The target is a bacterial phage tail protein.

Target sequence: MSAPFIGEIRMAGFSYAPQPGWALCDGRVLAISQNPALFALIGITYGGDGQNTFALPDLRSRVPVNEGSAPGLSSYLLGQRSGIESVTLSYASLPSHSHALNVSSADGTLPTPVGEFLAKPIDKLGNADMQDFASAPNSIMNPTAVSGIPNSGQAHPNLQPYLCVNFIIALEGIFPSRN

Starting binder: DRYTRRVEVPPEDREDFLRFAYNRFLELAKGATVILKEDGLRVRFANGKRTRFRFDGDEMRIESD

The two are predicted to dock like this:
């Protein structure tokens, strides 16, 4: 088996990094003095203080994406991390929708609105239509006239279907030449 | 030799490797002293630890205190 490039990341179906020369991509911190070739390649791209330590990539609960910008798509920097596993919808992010205000076109039969629906106004004494509407609003109907959505404002999952595998990075091997 | 890492550098890439590593340590290793030699590279980190890159036959050996 040919030696890997230093800094090469491989997928592995097992739960450990093979010895020697591999580590899990779990964001662990390494001493620069013990891993100077890897540090020369990745620096503190994934963390560390740059004096004594640097960090490995942390691919736990993350998907990899290539750095750069494809036409019509976002730009990504090496080591950049983003995204969230759950989302709470704000009012501005809701899809367009509407709710019917349930009313009756039939003659009204009741003098109060408790438990009832707005209907054609009737004057019992004269049978003349009452004017019960205005051209501009100045108040709101009882808030329960249009029912709320249960669990509004609670977080929703924001994860694609996934299968967990491990990622290991080579600490030893062939230096990847730029030429 | 307290710590070693096995690093393979093809002969045609050795000068480029040393120049690359020298520049990367100058750029990235805060407070480090970096000395480029014909036969290798020497780095003294801010905490006093030292690392030496030196060729040993077909391999570069990295040795740290």
């Amino acid at each position: 088996m040919s030696a890997p490039f230093i800094g090469e990341i491989r997928m592995a179906g097992f739960s450990y990094a093979p010895q020697p020369g591999w580590a899990l991509c779990d964001g662990r911190v390494l001493a620069i003095s013990q891993n100077p070739a890897l540090f020369a390649l990745i620096g503190i791209t994934y963390g560390g203080d740059g004096q004594n330590t640097f960090a490995l990539p942390d691919l736990r609960s993350r998907v990899p994406v290539n750095e750069g910008s494809a036409p019509g798509l976002s730009s990504y920097l090496l080591g950049q991390r983003s995204g969230i596993e759950s989302v709470t919808l704000s009012y501005a992010s809701l899809p367009s929708h509407s709710h019917a205000l349930n009313v009756s076109s039939a003659d009204g039969t009741l003098p109060t609105p408790v438990g009832e629906f707005l209907a054609k106004p009737i004057d019992k004494l004269g049978n003349a239509d009452m004017q019960d509407f205005a051209s501009a609003p100045n108040s709101i109907m009882n808030p329960t006239a249009v029912s709320g959505i249960p669990n509004s404002g609670q977080a929703h999952p924001n994860l694609q279907p996934y299968l967990c595998v491990n990622f290991i990075i080579a600490l030893e091997g062939i230096f990847p030449s730029r030429n | 030799d307290r710590y070693t890492r096995r690093v393979e550098v093809p002969p045609e890439d050795r000068e480029d490797f040393l120049r690359f590593a020298y520049n990367r340590f100058l750029e990235l290793a805060k407070g480090a002293t970096v000395i480029l030699k014909e036969d290798g590279l020497r780095v003294r980190f801010a905490n006093g630890k030292r690392t030496r890159f030196r060729f040993d036959g077909d391999e570069m050996r990295i040795e740290s205190d």

All structures and binding effects described here are computed predictions, not results measured in a lab.

The first variant, V7I+F20Y, is a poorer predicted binder than the starting design, which remains the template. On the binder's first strand, I7 still meets the target's I6 and also reaches A37. On the helix, Y20 keeps the target's F175 and R178 but loses A40 and L41. A hydroxyl may be unwelcome in that greasy patch, though neither swap is tested alone.

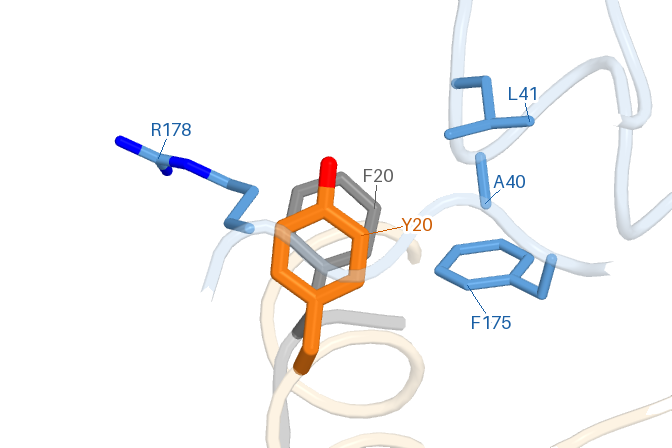
F20Y beside the target's A40, L41, F175 and R178, with the old side chain in gray, the new one in orange and target residues in blue. Here and below, any dashes link polar atoms that lie close in one sampled model; a bond that most other predictions lack is treated as absent in the text.

R6D ranks lower and is dropped. In the template, the backbone of R6 hydrogen-bonds to that of the target's G173, while the variant cannot be placed reliably. A plausible cause is repulsion between the new aspartate and the target's nearby E172.

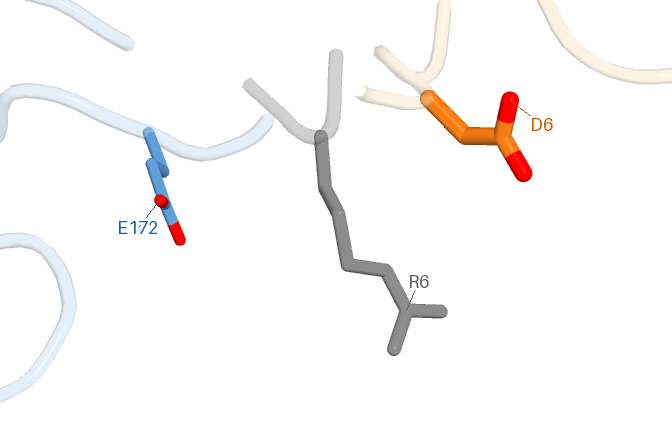
R6D and the target's E172.

With R24Y, the modelled interface deteriorates sharply. From the helix, R24 lies against the target's A40 and hydrogen-bonds to the backbone of A40 and L41. A rigid tyrosine probably cannot replace that long, flexible hydrogen-bond donor, and no dependable binding position emerges. R24 stays.

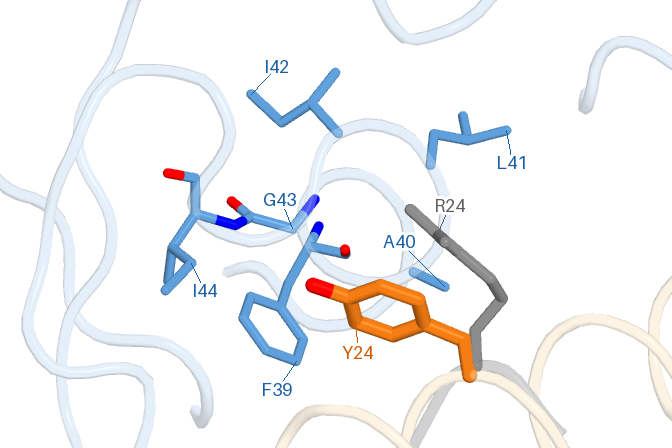
R24Y, laid onto the earlier design's pose, with the target's F39 through I44.

T4L+D13E+T51V leaves predicted binding about level, so the template stands. L4 reaches the target's Q34, E13 keeps the hydrogen bond to S177, and V51 touches S33 and P36 but gives up threonine's bond to the S33 backbone. Elsewhere, the binder's R6 gains contact with the target's E172 as R5 loses its salt bridge there. Gains and losses may simply cancel.

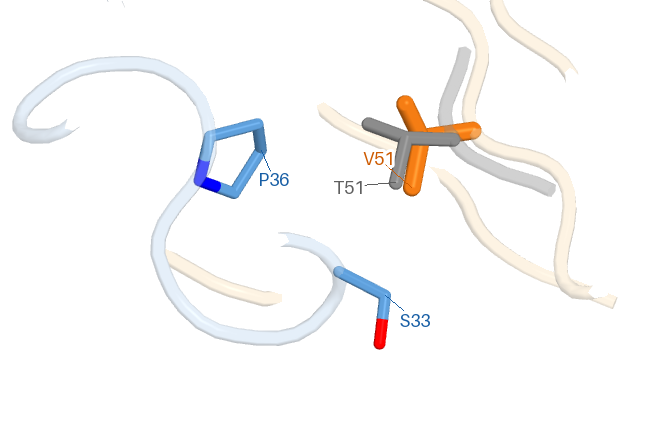
T51V next to the target's S33 and P36.

F25Y also ranks about the same and is not kept. The original ring, on the helix, rests against the target's P36 and F39. Tyrosine contacts F39 and A40 and hydrogen-bonds to the P36 backbone, but the binder's loop residues A29 and K30 lose their hold on the target, perhaps offsetting the gain.

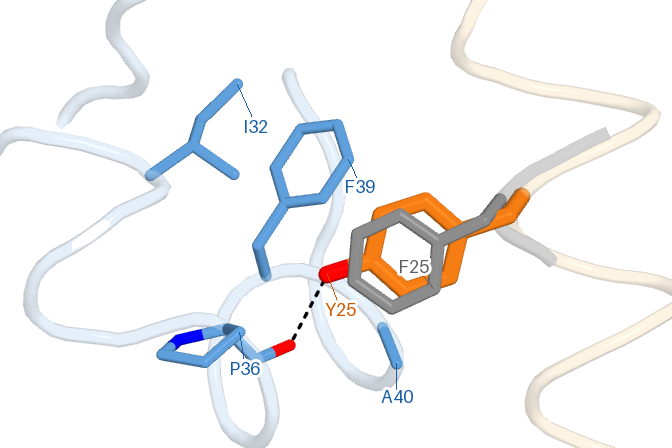
F25Y among the target's I32, P36, F39 and A40.

Y3M+F17H+K49N is expected to reduce affinity greatly and is discarded. In the template, Y3 leans on the target's Q34, F17 meets F175, and K49 only grazes S33. The variant yields no trustworthy complex, so the contacts cannot say which swap is responsible.

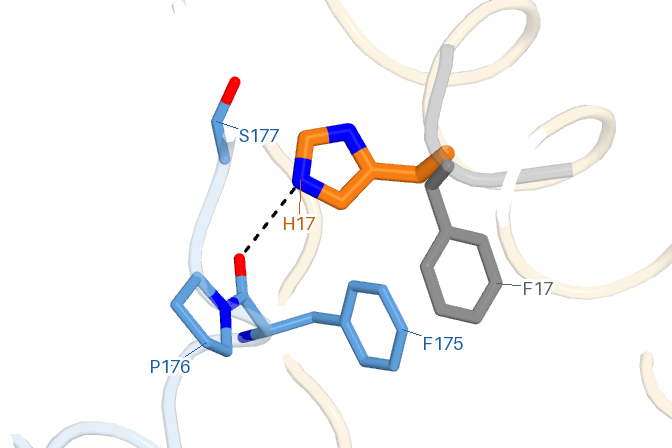
F17H near the target's F175, P176 and S177.

R6K+E8T+K30W makes little difference to predicted binding, and the template is unchanged. K6 keeps the backbone bond to the target's G173 and touches E172. T8 still pairs with G173 and F175, and W30 with G50. These bonds run between main chains, which may explain why such different side chains fit.

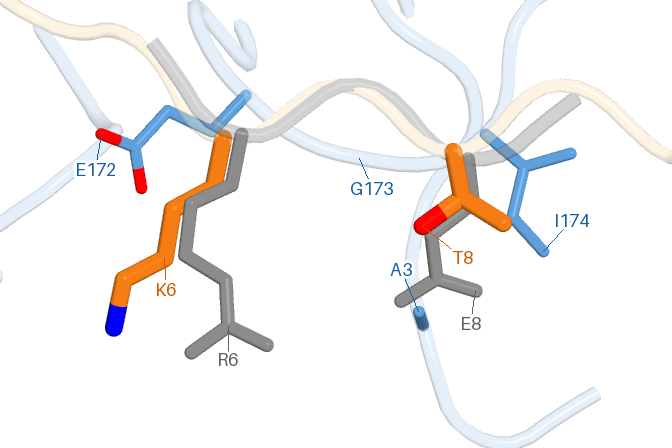
E8T and R6K with the target's A3, E172, G173 and I174.

Y3T+E8L+K30S ranks level with the template too and is set aside. T3 touches the target's Q34 as tyrosine did, and L8 and S30 preserve their backbone bonds. A hydrophobic leucine beside the target's I174 brings no evident benefit in this combination.

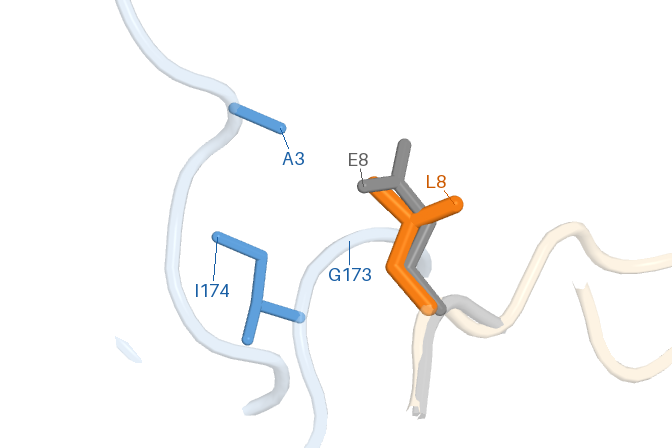
E8L beside the target's A3, G173 and I174.

Y3T+E8R+T51S is predicted to boost binding and becomes the template. T3 now hydrogen-bonds to the target's Q34, while R8 and S51 keep their predecessors' contacts. Elsewhere, the binder's V7, K30 and A46 gain contact with the target's F175, G50 and Q51, respectively. Replacing an acid with a base near the target's E172 could help, but no swap is isolated, and Y3T was also part of the previous, neutral variant.

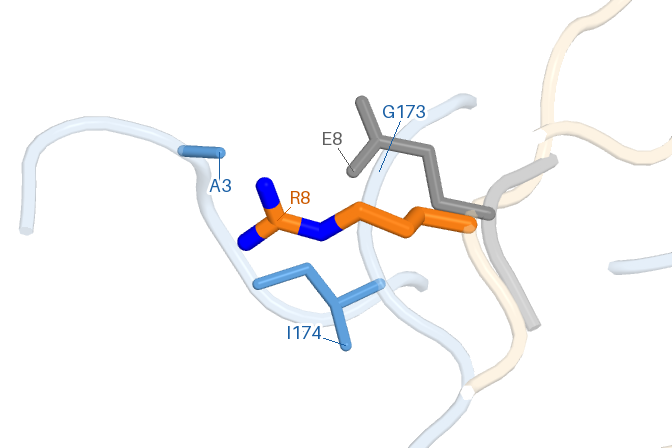
E8R beside the target's A3, G173 and I174.

N47D+F53V is a much poorer predicted binder and goes no further. In its loop, D47 still touches the target's N52 and adds a backbone hydrogen bond. On the fourth strand, however, V53 loses the contact that phenylalanine made with the target's P36, and the binder's F20 slips away from L41. Aromatic rings stack well against proline, so the missing ring is a likely cause, although the new charge may contribute.

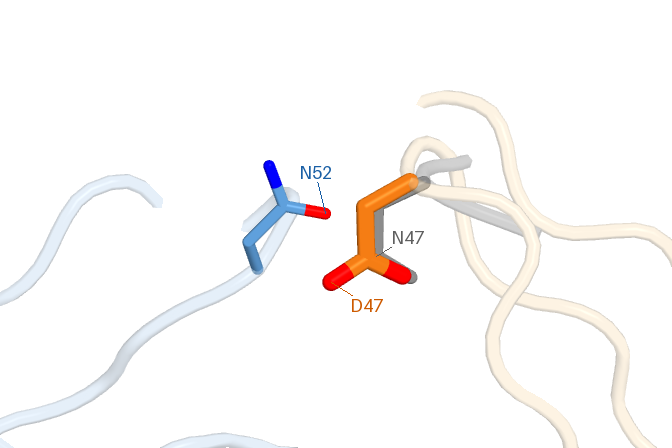
N47D and the target's N52.

R6K+F17S leaves the ranking essentially unchanged and is not adopted. K6 holds the backbone bond to the target's G173, and even the small S17 stays in touch with F175, though the binder's F20 loses A40. An aromatic ring at position 17 therefore seems dispensable, at least alongside K6.

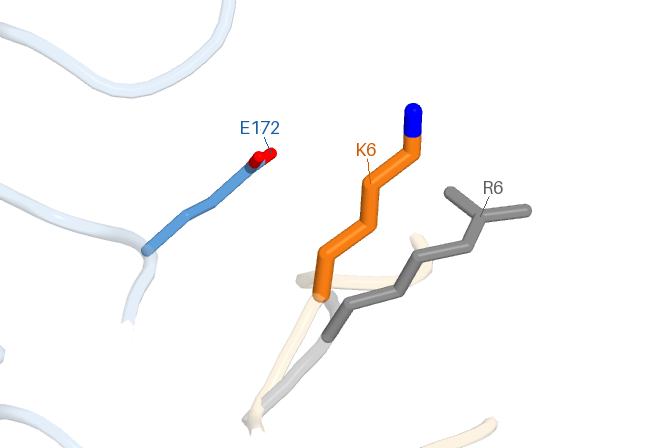
R6K and the target's E172.

The modelled interface improves with F25I, which joins the template. Phenylalanine sat against the target's P36, F39 and A40, whereas isoleucine only brushes P36 and A40. The salt bridge from the binder's R5 to the target's E172 disappears as well. The contacts do not explain this gain, though a smaller side chain might let the helix settle more comfortably.

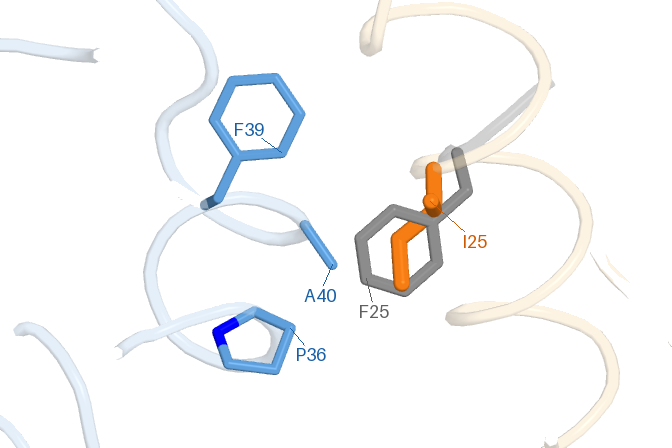
F25I near the target's P36, F39 and A40.

R6E+F17W+F20N ranks far lower and is rejected, with no credible bound arrangement. E6 puts an acid near the target's E172 again, W17 adds bulk by F175, and N20 replaces the ring spanning A40, L41 and F175 with a small polar group. The first and last changes echo earlier setbacks, but their shares cannot be separated.

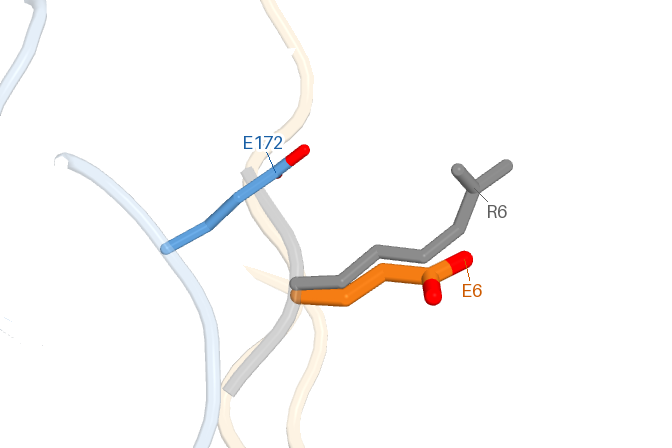
R6E and the target's E172.

R5W+F17M+L28F is predicted to diminish binding severely, so the template holds. R5 had hydrogen-bonded to the target's N35 while lying along L171 and E172, F17 had met F175, and L28 had rested on F39. The variant's placement is too uncertain to read. Bulky rings at 5 and 28 may crowd these sites, but that is conjecture.

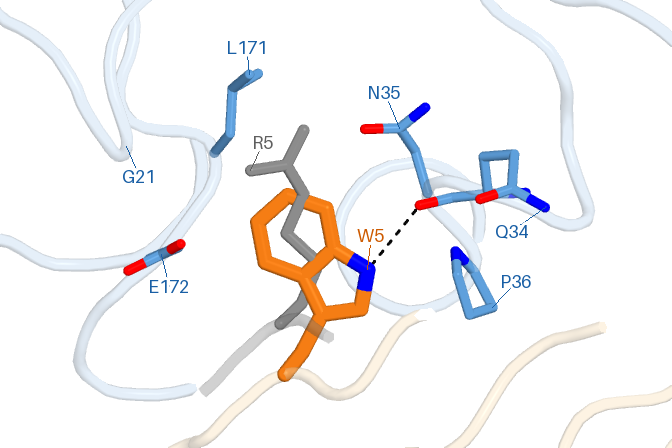
R5W with the target's G21, Q34, N35, P36, L171 and E172.

R6Y+D16E is expected to enhance affinity, and both swaps are carried forward. Y6 makes the same backbone bonds to the target's E172 and G173 as arginine, so positive charge seems unnecessary there. On the helix, D16 bonded only to the target's N179. The longer E16 keeps that bond, adds others to S177 and the R178 backbone, and lies against F175 and S177. Extra reach is the likelier explanation, although the swaps are tested only together.

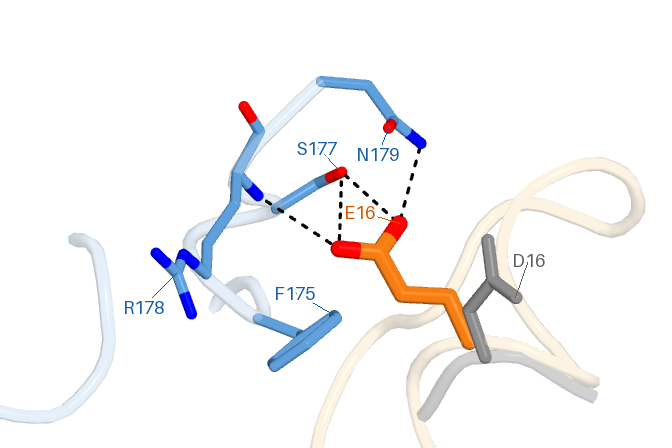
D16E with the target's F175, S177, R178 and N179.

D13R+F45Y+K49A is a better predicted binder and takes over as the template. Where D13 merely touched the target's S177, R13 hydrogen-bonds to it and to the N179 backbone, while neighboring E16 gives up some contact with this tail. On the binder's sheet, Y45 keeps the target's I32 and S33, and A49 largely withdraws from S33. Arginine's new bonds may drive the gain, but the credit belongs to the trio.

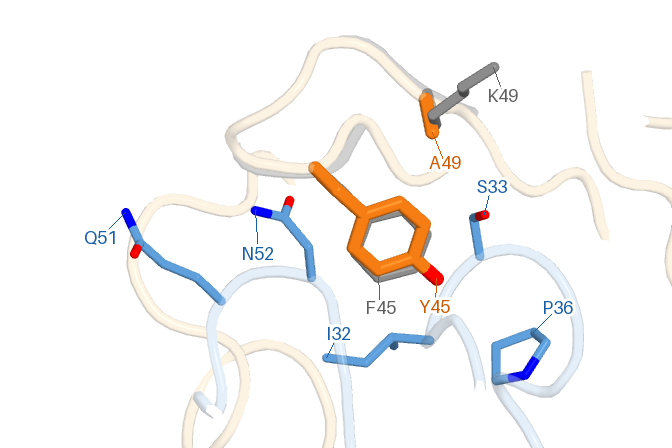
F45Y and K49A with the target's I32, S33, P36, Q51 and N52.

D1S+A21V ranks about even and is left out. The binder's first residue bonds to the target's Q34 through its backbone, which serine does equally well. V21 firms up a faint contact with the target's A40, while the binder's K30 loses some contact with G50.

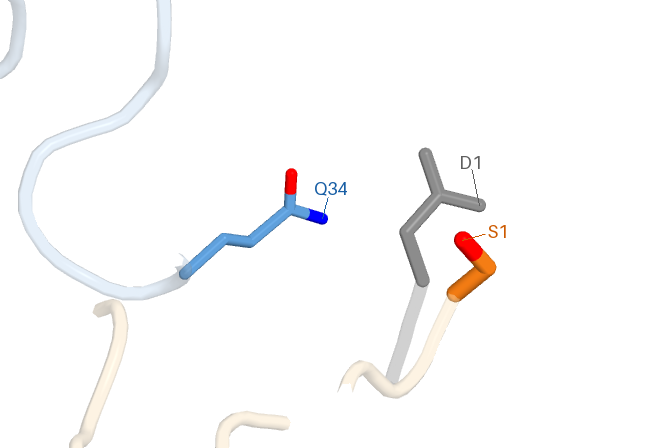
D1S and the target's Q34.

T4V has no appreciable effect on the modelled interface and is not kept. Both side chains only skim the target's E172, so trading a hydroxyl for a methyl probably has little to act on.

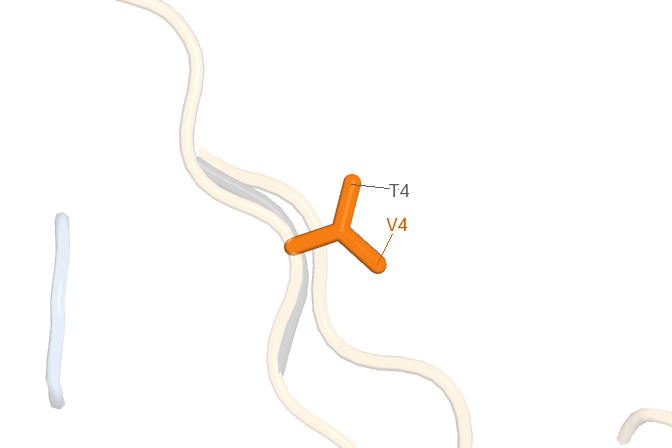
T4V, with no target residue close enough to be drawn.

The best design combines Y3T+R6Y+E8R+D13R+D16E+F25I+F45Y+K49A+T51S. It ranks far higher than the start, and its interface is predicted with confidence.

Final binder: DRTTRYVRVPPERREEFLRFAYNRILELAKGATVILKEDGLRVRYANGARSRFRFDGDEMRIESD

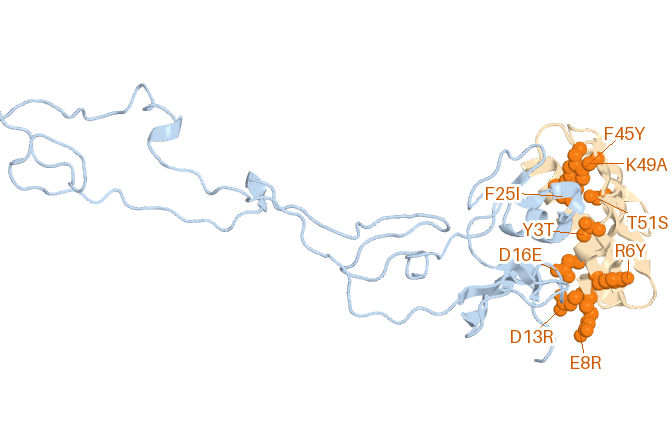
The final complex, with the target in pale blue, the binder in pale orange and side chains that differ from the start as orange spheres.

For this target, the predictions favor a binder whose first strand pairs with the target's G173 and F175 through the backbone at positions 6 and 8. Side chains there can vary, but an acid at 6, near the target's E172, is best avoided. Alongside, the binder's T3 and R5 supply hydrogen bonds to the target's Q34 and N35. On the helix, long polar side chains at 13 and 16 appear to suit the target's tail from S177 to N179.

The predictions also favor phenylalanine at binder position 20, against the target's A40, L41 and F175, and a ring at 53, against P36. Every variant altering either ranks lower, though always with other swaps present. The single swaps give firmer guidance for the helix: keep arginine at 24, where it bonds to the target's A40 backbone, and prefer isoleucine to an aromatic ring at 25. Binder positions 1, 4 and 30 look forgiving, with little predicted gain from the changes tried.